# Varying a minibinder against a Legionella immunoglobulin-like domain protein

The target, a Legionella protein with a bacterial immunoglobulin-like domain: MKKRIPGIFGFGLILLSALGNAGTQPKFSIINTVRPPALIAPGDIVGAQYLVTNNTLITRELTLVPLTGVQQITAGPNACQNPFVLAHGQSCFLNLVFNSNFANGVHNGPEICKTVAGGGNVPSQFLCSQPSRTDLLNITVQ

The starting design, a 76-residue minibinder: SSPNEVFDAVFAKYGNFSPAALARFTARRERIIARGGRYAQRFARILRRVRRQFGPGDFDDTDMLDLFNAFERRNQ

Here is the predicted structure of the unmutated complex.
Amino acid sequence: MKKRIPGIFGFGLILLSALGNAGTQPKFSIINTVRPPALIAPGDIVGAQYLVTNNTLITRELTLVPLTGVQQITAGPNACQNPFVLAHGQSCFLNLVFNSNFANGVHNGPEICKTVAGGGNVPSQFLCSQPSRTDLLNITVQ
Amino acid sequence: SSPNEVFDAVFAKYGNFSPAALARFTARRERIIARGGRYAQRFARILRRVRRQFGPGDFDDTDMLDLFNAFERRNQ
Repeated sequence: MKKRIPGIFGFGLILLSALGNAGTQPKFSIINTVRPPALIAPGDIVGAQYLVTNNTLITRELTLVPLTGVQQITAGPNACQNPFVLAHGQSCFLNLVFNSNFANGVHNGPEICKTVAGGGNVPSQFLCSQPSRTDLLNITVQ
Repeated sequence: SSPNEVFDAVFAKYGNFSPAALARFTARRERIIARGGRYAQRFARILRRVRRQFGPGDFDDTDMLDLFNAFERRNQ
């Protein structure tokens, strides 16, 4: 029995990330440090924070993949910029705001990718990481 | 360009791989080329995207290994 993975390699970002941690840590750790409420009312605006670490052996320029309703805040102590550069083992705080005026929820991400060379904050299709399943953004608007 | 030409270009551009990694990647390359057809062309398209998206210092042995593993698992 061979499972066909219907991975669209146009979305190979996610697939490479999943395989990059086959028994090892992800290329970029994205650990929830401030958890948003799971249920919010229409019009609510809530914050989330993640610690992002570069576990790879080389310095990486990274960016957040856009998510509807989610805004990155670049102010604050050790805040990840956009894009942001992390040396091996270096970390920054990804500060996020979900605004329910612009989306009726968010149930994935945040996804962090290596930038396209010369692209600034354009995420590549490769070298991406997401939080563990339990740390994914998961906000429902009711 | 052919799948072999794209492999040559990728190995040249990022090719400060260790000798052991290069031997392993060459073996995996040979298996992909031998299978040929749409399988080999599919991997070649991925390698062309890698070449467009990453400068020479932006892609190392571990990234190449992950690319082979992801492709082979998902494209059987």

The site has a hydrophobic part, around the target's loop residues Phe126 and Leu127, and a basic part, made of Lys27 on a loop and Arg60 and Lys114 on strands. The binder's third helix lays Ile46, Arg49 and Val50 against Phe126, while its Gln53 hydrogen-bonds to the target's Ala117 and Gln125. The following binder loop supplies Phe54 and Asp58, and the fourth helix brings Asp63 and Asp66 to the basic part and Leu67 to Phe126.

All structures and outcomes here come from prediction, not from an assay. Each variant is compared with the parent sequence, the best design up to that point.

## 1. R73G

Our model estimates that R73G diminishes binding. Neither arginine nor glycine at this fourth-helix position touches the target consistently, so direct contacts do not explain the loss. The binder shifts, and its Asp60 gains a salt bridge to the target's Arg60. Glycine favors helices poorly and may loosen this one.

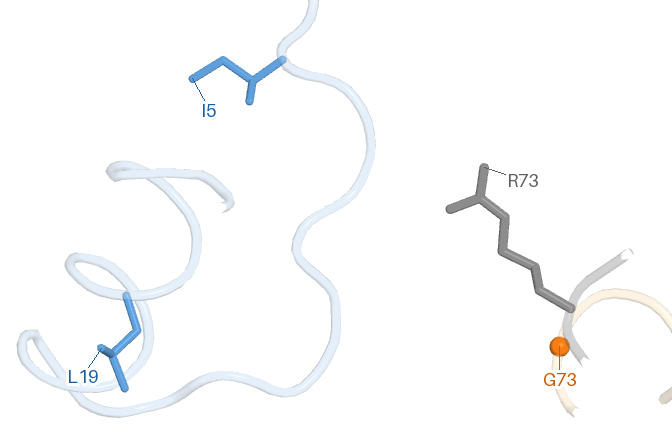
R73G near the target's Ile5 and Leu19, with the old side chain in gray, the new in orange and target residues in blue. Throughout, dashed lines are the polar contacts of just the one model drawn; some don't hold up in repeat predictions, and the text doesn't count them.

## 2. D58Y+T62Y

With D58Y+T62Y, predicted binding falls sharply. In the parent, Asp58 forms a salt bridge with the target's Lys114 and a backbone hydrogen bond to Arg60, while Thr62 hydrogen-bonds to Lys27. The variant cannot be placed reliably. Lost charge or added bulk could be responsible, and the two mutations cannot be separated.

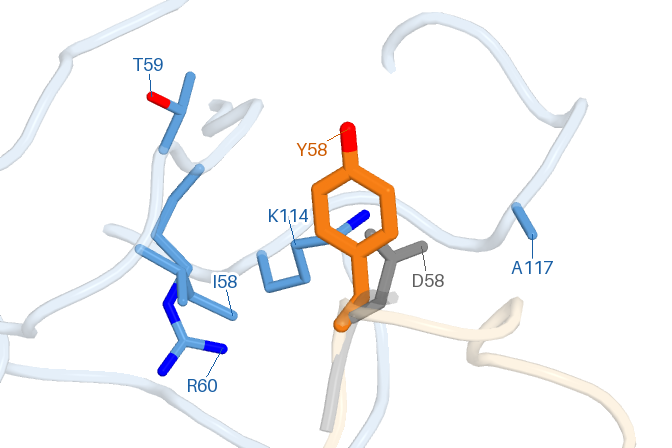
D58Y overlaid on the parent's pose, near the target's Ile58, Arg60 and Lys114.

## 3. I46R+D58N

Carrying I46R+D58N, the binder is expected to bind much less readily. No dependable pose emerges. Arginine puts a charge where Ile46 lay against the target's Phe126, and asparagine keeps the shape of Asp58 without its charge for Lys114. Either could plausibly do the damage.

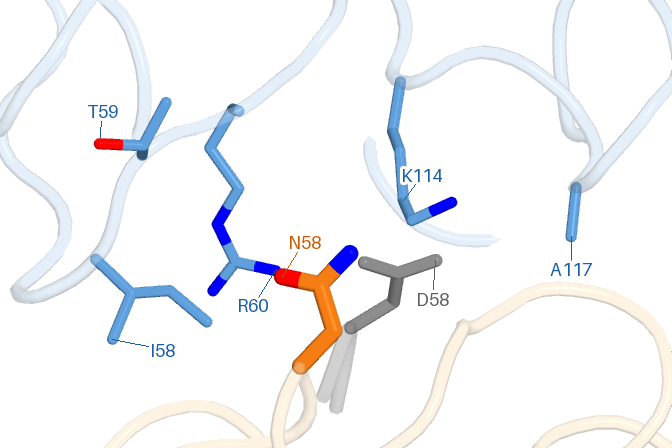
D58N with the target's Arg60, Lys114 and Ala117.

## 4. D63W

The model estimates that D63W greatly weakens binding. The binder's Asp63 bridges the target's Lys27 and Arg60 and also touches Leu127. With tryptophan there, the docking becomes uncertain. I infer that this spot between positive charges suits a compact acid much better than a large neutral ring.

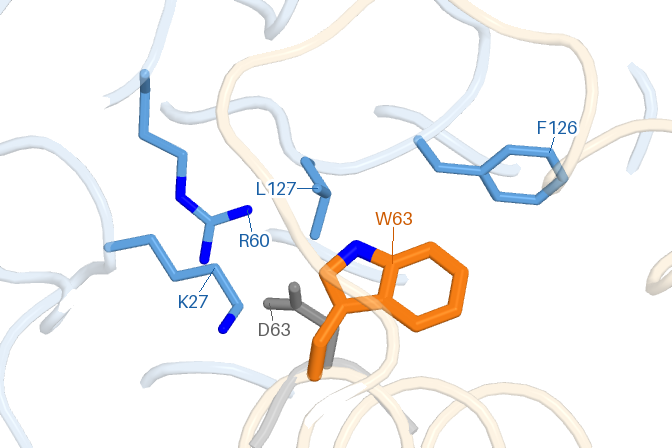
D63W superposed on the parent's pose, among the target's Lys27, Arg60, Phe126 and Leu127.

## 5. Q53R+A70R

In the presence of Q53R+A70R, computed binding is severely diminished, and the binder has no settled position. Its Gln53 normally fits against the target's Val116 and Ser124 to Phe126, with hydrogen bonds to Ala117 and Gln125, while Ala70 touches Leu16. Arginine might disrupt either fit, and adding positive charge near a basic site is unlikely to help.

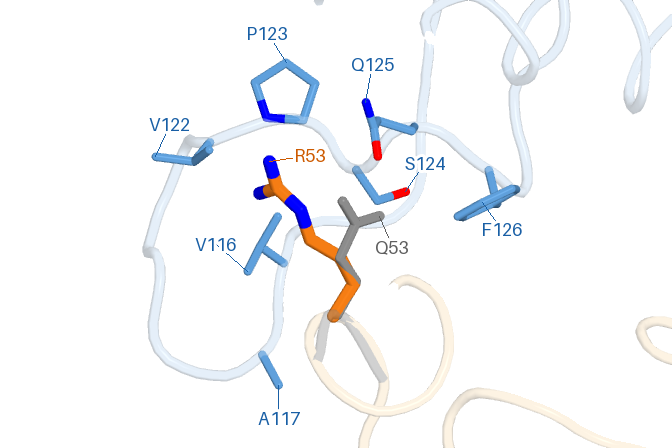
Q53R laid onto the parent's pose, beside the target's Val116, Ala117, Gln125 and Phe126.

## 6. I46V+F54Y

Given I46V+F54Y, the binder is predicted to engage the target far less readily. Both mutations look conservative, yet no trustworthy pose remains. Valine shortens the side chain facing the target's Phe126, and tyrosine adds a hydroxyl to a ring lodged among Lys114, Ser124, Phe126 and Leu127. This pair alone cannot tell us which matters.

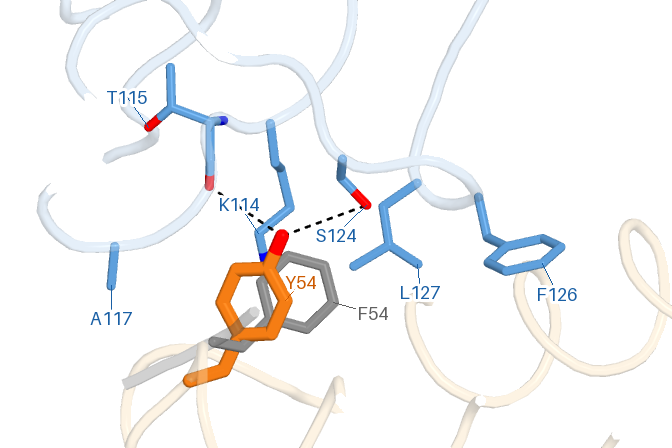
F54Y with the target's Lys114, Ser124, Phe126 and Leu127.

## 7. R48E+R49K

Our model estimates that R48E+R49K boosts binding substantially. The contacts offer little explanation: binder position 48 makes no lasting contact before or after, and Lys49 rests against the target's Phe126 as Arg49 did. Lowering the binder's net charge may suit the basic site, or Glu48 may stabilize the arginine-rich third helix, but neither mutation is tested alone. Both are carried forward in the new parent sequence.

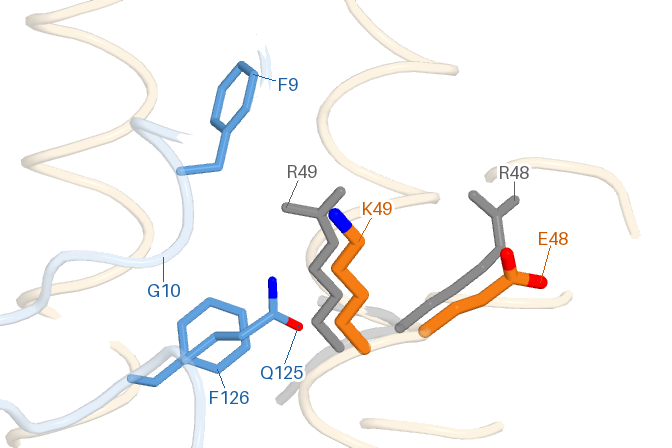
R48E+R49K near the target's Phe9, Gln125 and Phe126.

## 8. F54V

With F54V, predicted binding is essentially unaffected. Valine keeps the contact with the target's Leu127 but gives up Lys114, Ser124 and Phe126. The pose shifts, and the binder's Gln53 also leaves Ser124. Since this costs so little, the aromatic ring appears dispensable. The parent keeps Phe54.

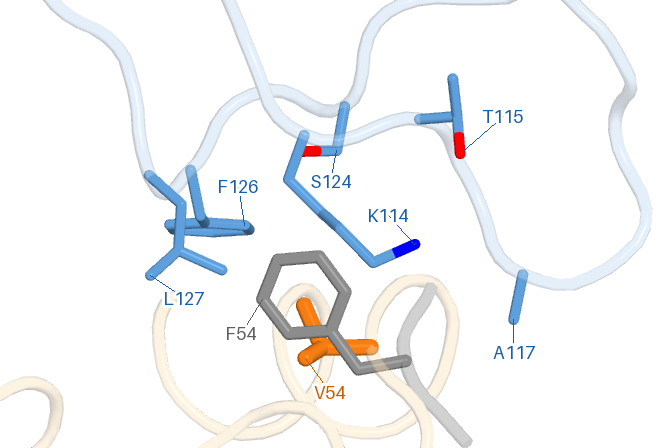
F54V with the target's Lys114, Ser124, Phe126 and Leu127.

## 9. F54Y+L67W

Bearing F54Y+L67W, the binder is expected to bind much less well. The parent's Phe54 and Leu67 both touch the target's Phe126, and enlarging them together leaves the complex poorly defined, perhaps through crowding. Tyr54 has now appeared in two such variants, which makes it suspect, although each had another mutation.

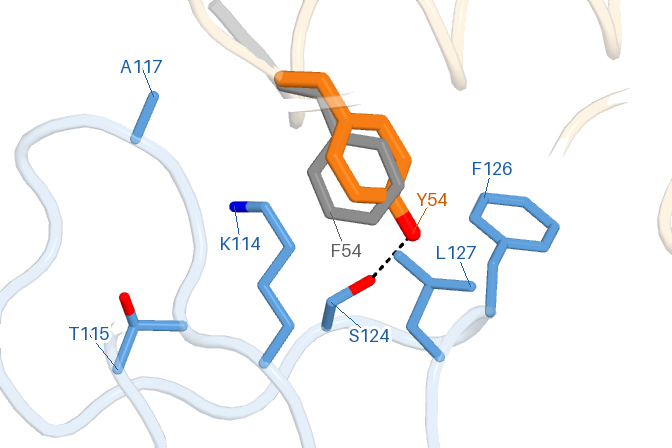
F54Y beside the target's Lys114, Phe126 and Leu127.

## 10. I46F

The model estimates that I46F reduces binding. Phenylalanine still meets the target's Phe126, as isoleucine did, so no lost contact accounts for the result. Pairing aromatic rings can be favorable, but here the branched aliphatic side chain probably fits better.

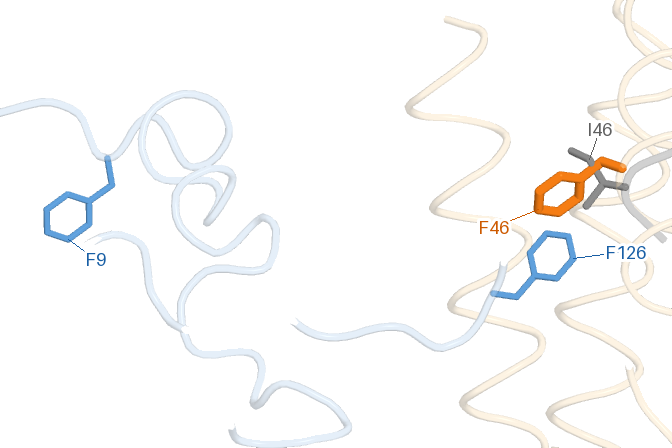
I46F with the target's Phe9 and Phe126.

## 11. V50R

In the presence of V50R, modelled binding is drastically diminished. The binder's Val50 sits against the target's Phe126, a helical turn along from Ile46, and with arginine there the binder finds no convincing placement. A long, charged side chain is probably hard to accommodate in this hydrophobic contact.

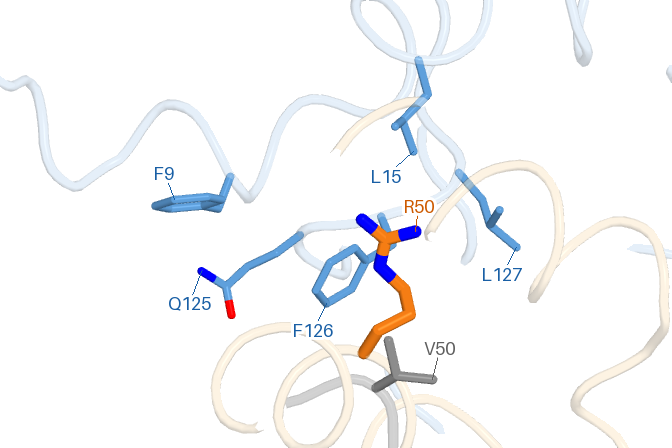
V50R overlaid on the parent's pose, near the target's Gln125, Phe126 and Leu127.

## 12. F54M+R74F

With F54M+R74F in place, the binder is predicted to bind less readily. Met54 retains only the target's Lys114 from the ring's former neighbors, and Phe74 loses the contact that Arg74 makes with Ile14 in the current parent. The binder's Leu67 also comes off Phe126, while its Asp60 gains a salt bridge to the target's Arg60. The losses span both mutated sites, so this variant cannot apportion the cost.

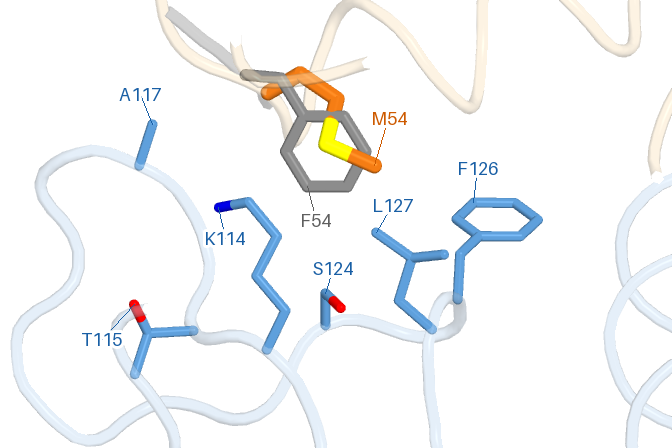
F54M with the target's Lys114, Ser124, Phe126 and Leu127.

## 13. D58T+D63G

Our model estimates that D58T+D63G cuts binding heavily, leaving no reliable docking. Together the mutations remove the acids that pair with the target's Lys114, Lys27 and Arg60. Lost charge complementarity is the simplest reading, though glycine may also weaken the binder's fourth helix.

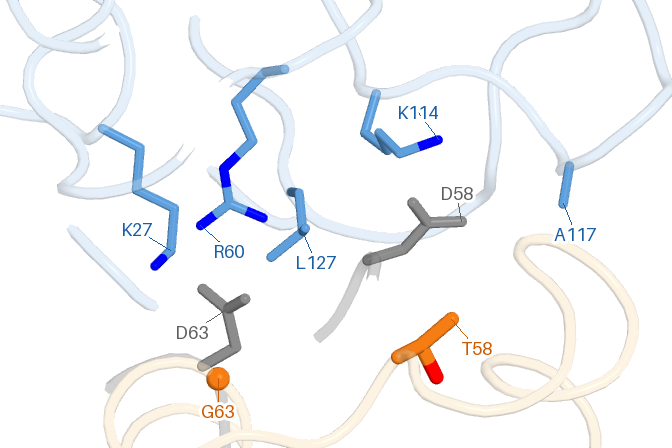
D58T+D63G superposed on the parent's pose, facing the target's Lys27, Arg60 and Lys114.

## 14. D58W

With D58W, predicted binding drops steeply. Here binder position 58 changes alone, and that suffices to leave the pose unresolved. Tryptophan cannot form the salt bridge to the target's Lys114, and its bulk may also disturb the backbone hydrogen bond to Arg60.

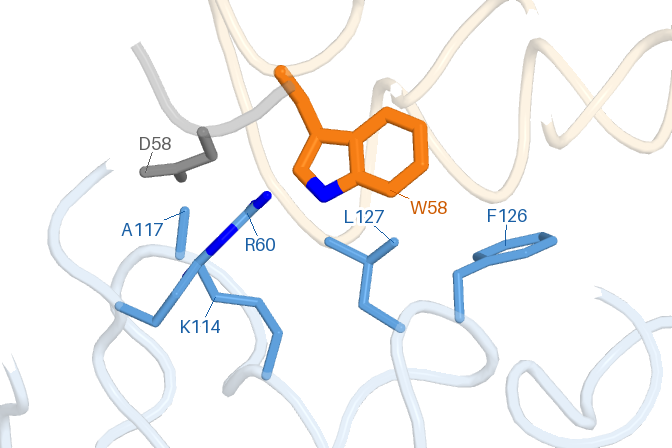
D58W laid onto the parent's pose, near the target's Arg60, Lys114 and Phe126.

## 15. D60L+N69Q

Carrying D60L+N69Q, the binder is expected to bind far less readily, with no credible pose. Its Asp60 only grazes the target's Ile58 and Arg60, and its Asn69 touches Leu19. Such modest contacts hardly explain so large a loss. Asp60 might contribute through longer-range attraction or by shaping the binder's loop, but its role is not isolated.

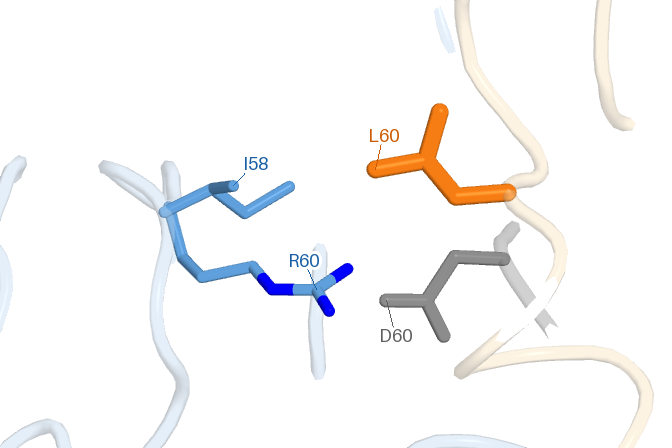
The binder's D60L beside the target's Ile58 and Arg60.

## 16. I46V+D58Q

The model estimates that I46V+D58Q diminishes binding. Val46 still touches the target's Phe126. Gln58 keeps the backbone hydrogen bond to Arg60 and stays against Lys114, but a neutral hydrogen bond replaces the salt bridge. The pose shifts, and the binder's Phe54 loses the target's Ser124. This fits a preference for an acid at position 58, although valine may share the cost.

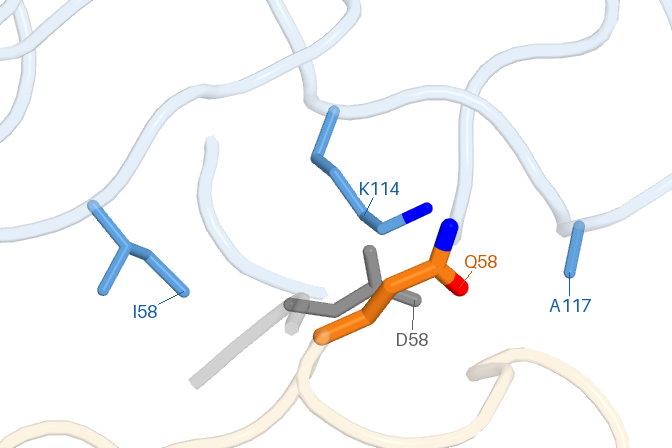
D58Q with the target's Ile58, Lys114 and Ala117.

## 17. F54M

In the presence of F54M, predicted binding is enhanced. Methionine lies against the target's Lys114 and gives up Ser124, Phe126 and Leu127, so added contacts at this position cannot explain the gain. A flexible side chain may let the binder's loop settle more comfortably. The comparison with variant 12 also implicates R74F in that loss, at least alongside Met54. F54M is carried forward.

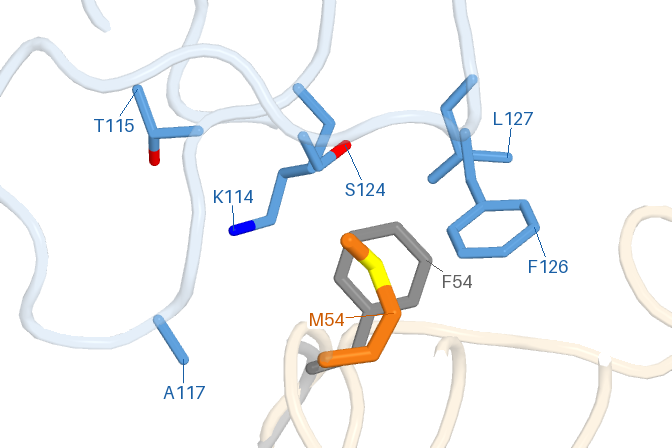
F54M among the target's Lys114, Ser124, Phe126 and Leu127.

## The final design

The best design overall carries R48E+R49K+F54M: SSPNEVFDAVFAKYGNFSPAALARFTARRERIIARGGRYAQRFARILEKVRRQMGPGDFDDTDMLDLFNAFERRNQ

It has a confidently modelled interface and is predicted to bind much better than the starting design.

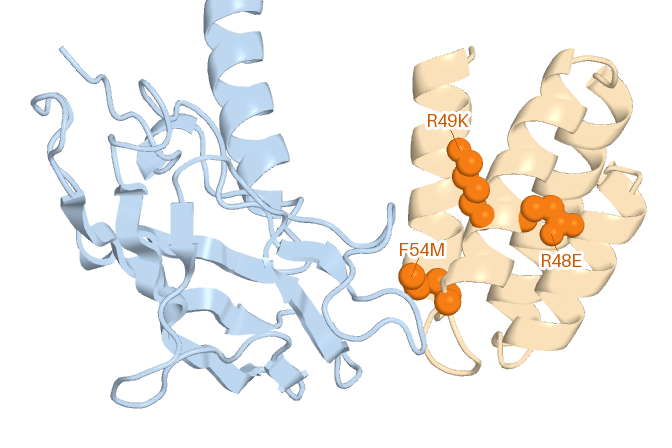
The whole final complex, with the target in pale blue, the binder in pale orange and side chains that differ from the start as orange spheres.

## What this target wants

The predictions favor a largely aliphatic surface around the target's Phe126, supplied by the binder's Ile46, Val50 and Leu67, with Lys49 alongside and Phe59 against the target's Leu127. Next to this, the binder's Gln53 provides a close, hydrogen-bonded fit to the target's Ala117 and Gln125. At binder position 54, methionine does best, while valine and phenylalanine are about equal.

For the basic patch, they favor compact acids: the binder's Asp58 for the target's Lys114, Asp63 for Lys27 and Arg60, and Asp66 for Lys27, though Asp66 is never varied. Glu48 with Lys49 is favored as a pair, for reasons the contacts leave open.

The clearest things to avoid in the binder are tryptophan at 58 or 63, arginine at 50, phenylalanine at 46 and glycine at 73. Tyrosine at 54, arginine at 53, phenylalanine at 74 and other neutral replacements for Asp58 or Asp60 also look unfavorable, but appear only in combination. As positions 54 and 73 show, a residue's contacts alone are an incomplete guide to its effect on predicted binding.